The target was a probable bacterial nicotinate-nucleotide adenylyltransferase.

Target sequence: MIRLGMFGGTFDPVHYGHLKPLEAARRELELDRILMLPNPQPPHKEHLVLTPYAHRKKMLQLALAEFPRLECADFEESAVGPAYTSDTVRRIIAILPPKERELWLIIGADSLLEMPLWHDPEAIFRDTKIAVLPRPRVNLEDARPDYKARVRILNTPLVDISATQIRESIKGGAVSSRLLPRSVLEYIRTNKLYEN

Starting binder sequence: GLERRLRRLFEAVYEAVAEGREDLIGGDFKAIRLFAQDHIGEEIYNAFLREFLAVYMSKAAESPEEKKQRLARVVRKYYRESLRLLREKMQ

The two are predicted to dock like this:
């Protein structure tokens, strides 16, 4: 039996607001691994501006040296069109026998609130167990009640660090190494990311 | 600039509502959330999401066209407010 988690995110950049709650989630759910899935760039780039995927993936890989049971996975690397969560789940299931796995989709509370707008959320409920990370300033009472009743709300720490905070700090010329792994910060500086 | 990006983000949601392409709306909302986090603040996005979902999931006795009109009004309302807030932050 393999107990596996999945967590998708932009990771622009990855930081301890991702990593510490996810490691706590791994322990609470007793998972062997969590697959960290950096989201691809959507095809309409002019209205969503993300750091290129190769940079976001590399920063994630560097950060995960500190978290050996969190693994970078790139099932979405070459996606050009919409990268639906339901499709990613189906791809992972296709390579794992159903009787030899327990699969958890881990999402933030903000994503739970948006879930009524996702593509085919019933397939996700059918094919995975869903766990929710509490997030700072996100009220779970705003979630659709039937979805909230079908997920497991975790007791993971609220780590109030955001990618926006980090990007603003770098633009301003001062960033604390307490917000993200030093190796990621060094990569950002070498590649002049977030300097505008 | 930023005003053009904001307009295009909200136009994408408006078009998805008008054309009934519900499979695209989730990505459009995520894009607006990311923009708001960077440039406006999360509070306006949370209000938009809450009001949009209240109409989107409503079981009120209304035609599909009436529902589309209600959704479009929510989209337009929050575009206007977001634009106002963006302009205030740019000053």
């Amino acid at each position: 039996m393999i107990r596996l988690g999945m967590f998708g995110g932009t990771f622009d950049p990855v930081h301890y607001g991702h990593l510490k709650p996810l490691e706590a989630a791994r322990r609470e759910l007793e998972l062997d691994r969590i697959l960290m899935l950096p989201n691809p760039q959507p095809p309409h780039k002019e209205h969503l501006v993300l750091t290129p995927y190769a940079h976001r993936k590399k920063m994630l890989q560097l950060a995960l040296a500190e978290f050996p049971r969190l693994e970078c996975a790139d099932f979405e690397e070459s996606a050009v069109g919409p990268a639906y969560t339901s499709d990613t789940v189906r791809r992972i299931i296709a390579i794992l026998p159903p009787k030899e796995r327990e699969l958890w989709l881990i999402i933030g509370a903000d994503s739970l609130l948006e879930m009524p707008l996702w593509h085919d959320p019933e397939a996700i409920f059918r094919d995975t167990k869903i766990a929710v990370l509490p997030r700072p300033r996100v009220n779970l009472e705003d979630a659709r009640p039937d979805y909230k009743a079908r997920v497991r709300i975790l007791n993971t720490p609220l780590v109030d660090i955001s990618a926006t905070q980090i990007r603003e700090s770098i633009k301003g010329g001062a960033v604390s190494s307490r917000l993200l792994p030093r190796s990621v910060l060094e990569y950002i500086r070498t590649n002049k990311l977030y300097e505008n | 600039g930023l005003e053009r990006r904001l307009r295009r983000l909200f136009e994408a949601v408006y078009e998805a509502v008008a054309e009934g392409r519900e499979d695209l709306i989730g990505g459009d909302f995520k894009a607006i959330r990311l923009f708001a986090q960077d440039h406006i603040g999360e509070e306006i996005y949370n209000a938009f999401l809450r009001e949009f979902l209240a109409v989107y999931m409503s079981k009120a006795a209304e035609s599909p066209e009436e529902k589309k009109q209600r959704l479009a009004r929510v989209v337009r309302k929050y575009y206007r407010e977001s634009l106002r807030l963006l302009r205030e932050k740019m000053q």

All structures and binding outcomes described here were computed, not measured in experiments.

The first variant changed the binder's arginine 8 to methionine in helix 1, and predicted affinity increased. Both side chains rested against target His47, while binder Asp23 and Leu24 gained packing against target Tyr84 and Pro82. The benefit may therefore have been indirect. This variant became the parent sequence.

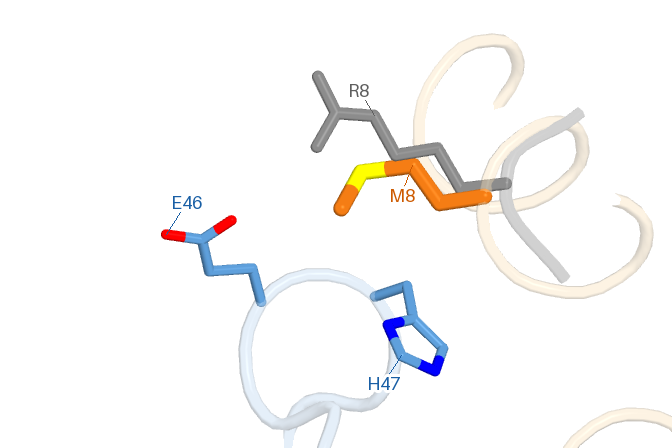
Arginine 8 (gray) to methionine (orange), with target Glu46 and His47 in blue. Here and below, any dashes link polar atoms that lie close in one sampled model; the text counts only contacts that most of the models share.

Changing phenylalanine 29 to tyrosine in helix 2 and tyrosine 56 to lysine in helix 3 was predicted to diminish binding greatly. Both positions still met target Leu117, but binder Asp23 and Leu24 lost their contacts with target Tyr84 and Pro82, including a hydrogen bond. The pair was discarded.

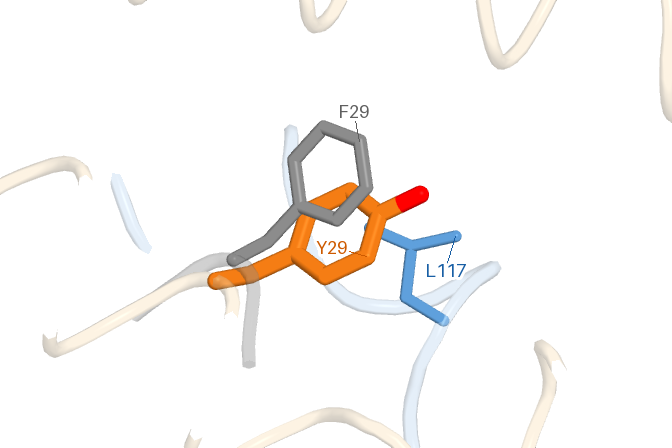
Phenylalanine 29 to tyrosine, with target Leu117.

With leucine 24 to glycine, in the loop before helix 2, and tyrosine 56 to lysine, predicted affinity increased. The loop gave up target Pro82 and Tyr84, but Gly24 and Ile25 formed backbone hydrogen bonds with target Leu117, which Lys56 also touched. Glycine's flexibility may have allowed this pairing, although neither replacement was tested alone. Both entered the parent sequence.

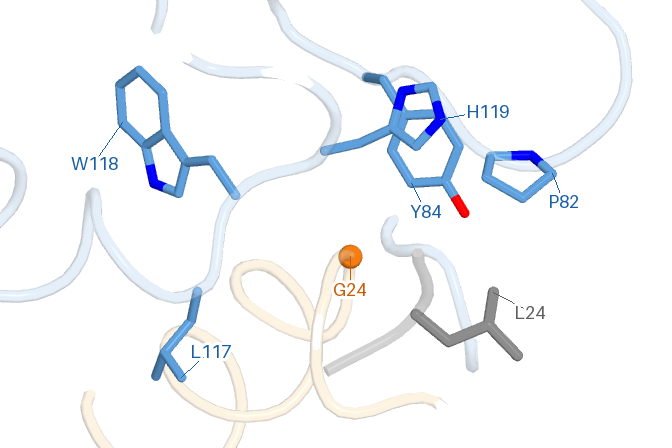
Leucine 24 to glycine, with target Pro82, Tyr84 and Leu117.

Glutamate 22 to lysine in that loop, together with lysine 30 to arginine in helix 2, left predicted affinity essentially unchanged. Arg30 preserved the hydrogen bond to target Asn39, and position 22 lost only a glancing contact with target Leu117. Neither replacement was retained.

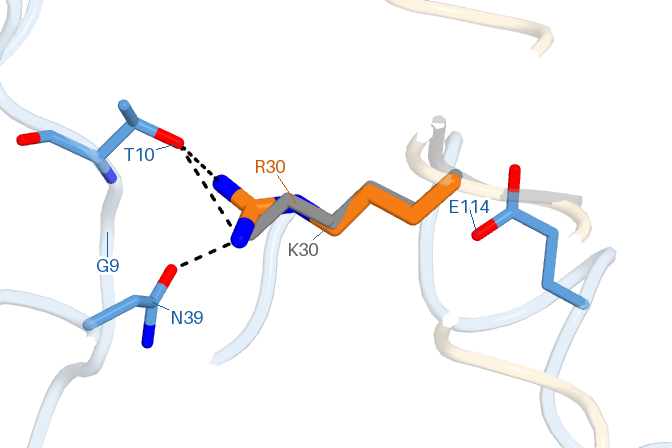
Lysine 30 to arginine, with target Gly9, Thr10, Asn39 and Glu114.

The variant combining leucine 9 to glutamine in helix 1 and aspartate 38 to threonine in helix 2 had lower predicted affinity. Gln9 only grazed target His47, where leucine had packed. Thr38 touched target Thr164 but lacked aspartate's hydrogen bond to it and salt bridge to target Arg167. Either replacement could have been responsible, and both were dropped.

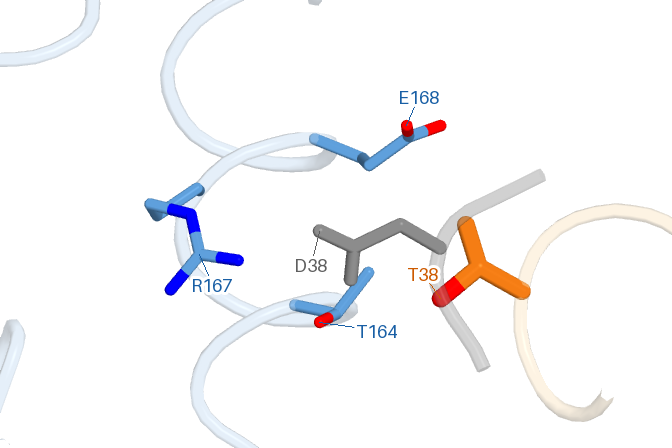
Aspartate 38 to threonine, with target Thr164, Arg167 and Glu168.

Changing leucine 49 to isoleucine in helix 3 was predicted to diminish binding. Leucine had reached target Leu113 and Glu114, whereas isoleucine met only Glu114. These side chains are equal in size, but isoleucine branches nearer the backbone, so shape probably mattered. Leucine stayed.

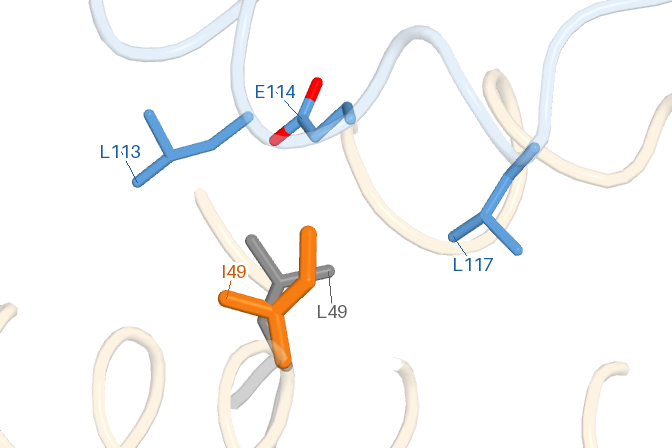
Leucine 49 to isoleucine, with target Leu113, Glu114 and Leu117.

When glycine 27 to valine in helix 2 accompanied tyrosine 45 to lysine in helix 3, predicted affinity decreased sharply. Val27 gained contact with target Pro43, but Tyr45's hydrogen bond to target Glu114 disappeared, as did binder Arg33's packing against target Asp110. Despite a charge complementary to glutamate, Lys45 found no lasting partner. The parent sequence was kept.

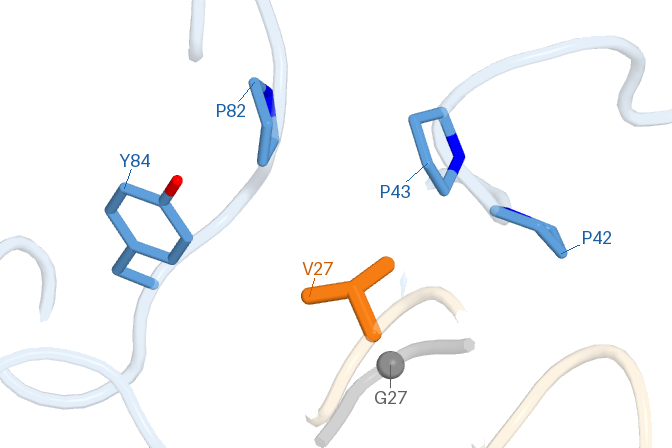
Glycine 27 to valine, with target Pro42, Pro43, Pro82 and Tyr84.

The single replacement of aspartate 38 to arginine decreased predicted affinity. The bonds to target Thr164 and Arg167 were lost, and a positive side chain now lay near the positive Arg167, probably turning attraction into repulsion. Aspartate was retained.

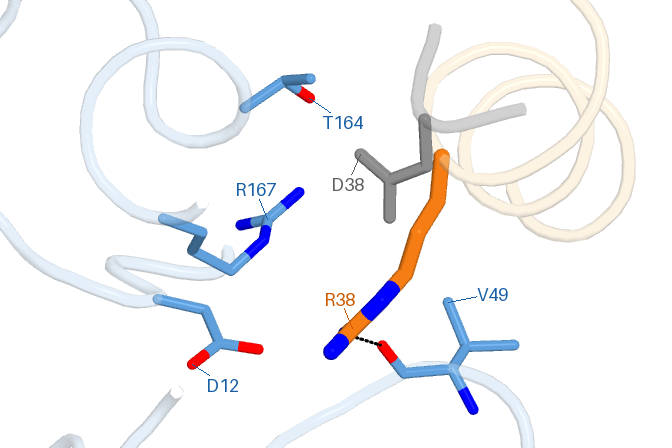
Aspartate 38 to arginine, with target Asp12, Val49, Thr164 and Arg167.

Leucine 9 to glutamate was predicted to diminish binding and was not adopted. Glu9 still lay against target His47, but binder Ala31 lost contact with target Leu48, as it had in the Gln9 variant. A polar side chain here may have disturbed the neighbouring hydrophobic packing.

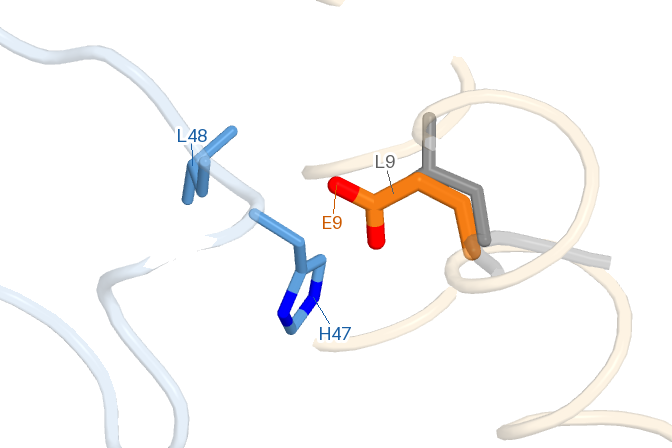
Leucine 9 to glutamate, with target His47 and Leu48.

Pairing glutamate 22 to arginine with leucine 49 to serine caused a large decrease in predicted affinity. Arg22 merely brushed target Pro116 and Leu117, while the small, polar Ser49 no longer reached target Leu113 or Glu114. Given the isoleucine result, lost packing at position 49 seemed the likelier cause. The variant was set aside.

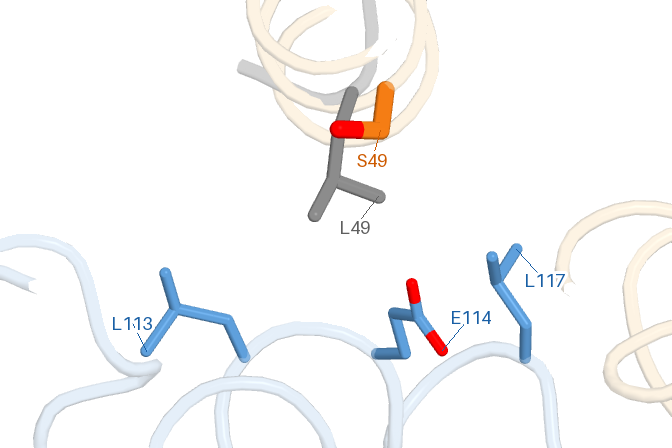
Leucine 49 to serine, with target Leu113, Glu114 and Leu117.

Arginine 33 to methionine in helix 2, combined with leucine 53 to valine in helix 3, was predicted to diminish binding severely. Uncharged Met33 could not sustain the salt bridges to target Asp110 and Glu114, whereas Val53 kept contact with target Pro116 and Leu117. Binder Ile25 also lost its packing against Leu117, and Lys30 its hydrogen bond to target Asn39. The missing salt bridges were a plausible but unproven cause, and neither replacement was kept.

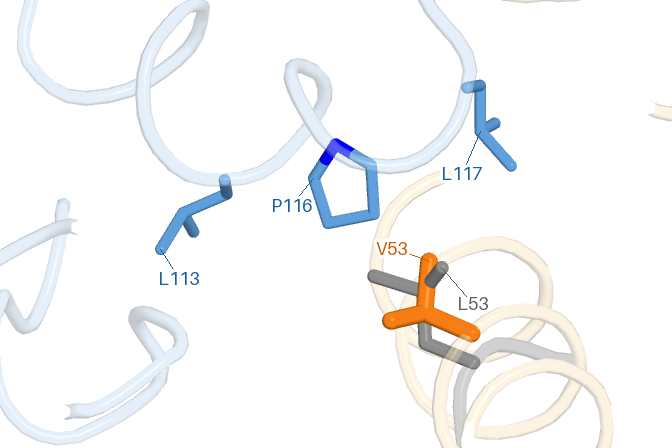
Leucine 53 to valine, with target Leu113, Pro116 and Leu117.

With leucine 9 to phenylalanine and lysine 56 to asparagine, predicted affinity fell steeply. The bulkier Phe9 exchanged packing against target His47 for a marginal contact with target Leu48, and the shorter Asn56 scarcely reached target Leu117. The whole binder also shifted, further obscuring each replacement's share. The parent sequence stood.

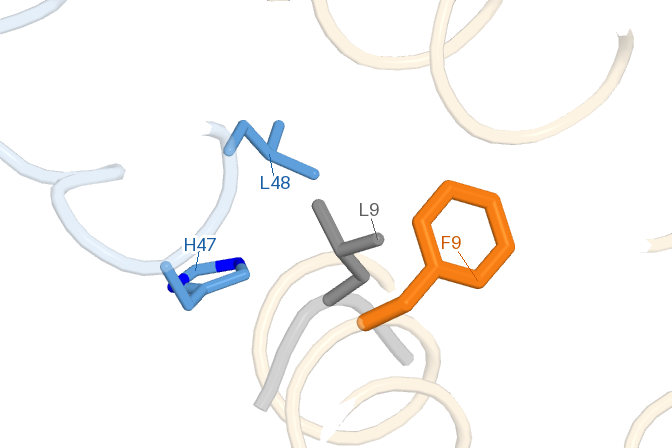
Leucine 9 to phenylalanine, with target His47 and Leu48.

Changing methionine 8 to glutamate made little difference to predicted binding. In the current parent sequence Met8 leaned against target Glu46, while Glu8 met the adjacent His47, suggesting that this position accepted quite different chemistries. Methionine remained.

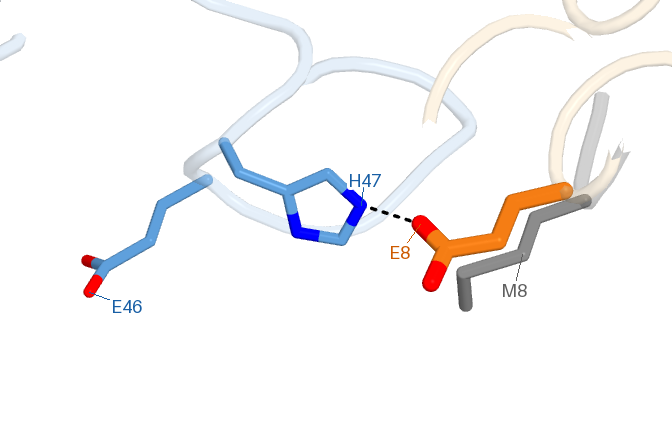
Methionine 8 to glutamate, with target Glu46 and His47.

After aspartate 28 to glutamine in helix 2, predicted affinity held about level. Neither side chain engaged the target consistently in this comparison, which probably explained why removing the charge mattered little. The replacement was not carried forward.

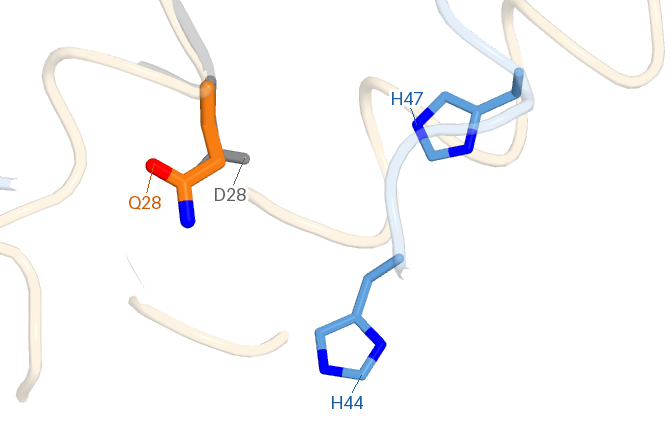
Aspartate 28 to glutamine, with target His44 and His47.

Glutamate 22 to threonine, together with methionine 57 to glutamate in helix 3, was predicted to boost binding. Glu57 kept methionine's packing against target Arg144 and added a salt bridge to it, while Thr22 only skimmed target Pro116 and Leu117. Binder Arg5 also gained a hydrogen bond to the backbone of target His47. The new charge pair was a likely contributor, though it was not isolated. Both replacements were adopted.

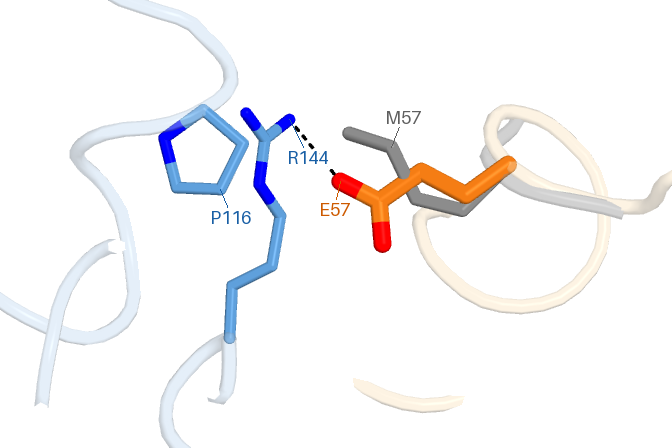
Methionine 57 to glutamate, with target Pro116 and Arg144.

The best design thus carried Met8, Thr22, Gly24, Lys56 and Glu57. Its interface was modelled with confidence, and its predicted binding was far better than that of the starting sequence.

Final binder sequence: GLERRLRMLFEAVYEAVAEGRTDGIGGDFKAIRLFAQDHIGEEIYNAFLREFLAVKESKAAESPEEKKQRLARVVRKYYRESLRLLREKMQ

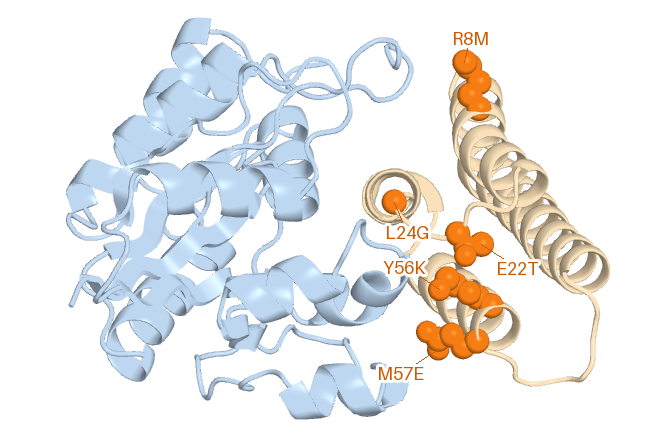
The final complex, with the target pale blue, the binder pale orange and side chains that differ from the start as orange spheres.

Overall, the predictions favored a binder that surrounded target Leu117, with backbone hydrogen bonds from Gly24, Ile25 and Gly26 and packing from Ile25, Phe29, Phe52, Leu53 and the long side chain of Lys56. Leucine was preferred at binder position 49, against target Leu113 and Glu114, and at position 9, against target His47 and Leu48.

Around this core, they favored complementary charges: binder Arg33 opposite target Asp110 and Glu114, and acidic residues at positions 38 and 57 opposite target Arg167 and Arg144. Binder Tyr45 and Lys30 supplied hydrogen bonds to target Glu114 and Asn39. Positions 8, 22 and 28 appeared more permissive, although binder Asp28 paired with target Lys45 in the final model.

Single replacements argued against glutamate at position 9, arginine at 38 and isoleucine at 49. Paired replacements, with less certainty about the cause, argued against tyrosine at 29, phenylalanine at 9, a short polar residue at 49 or 56, and the removal of Arg33 or Tyr45.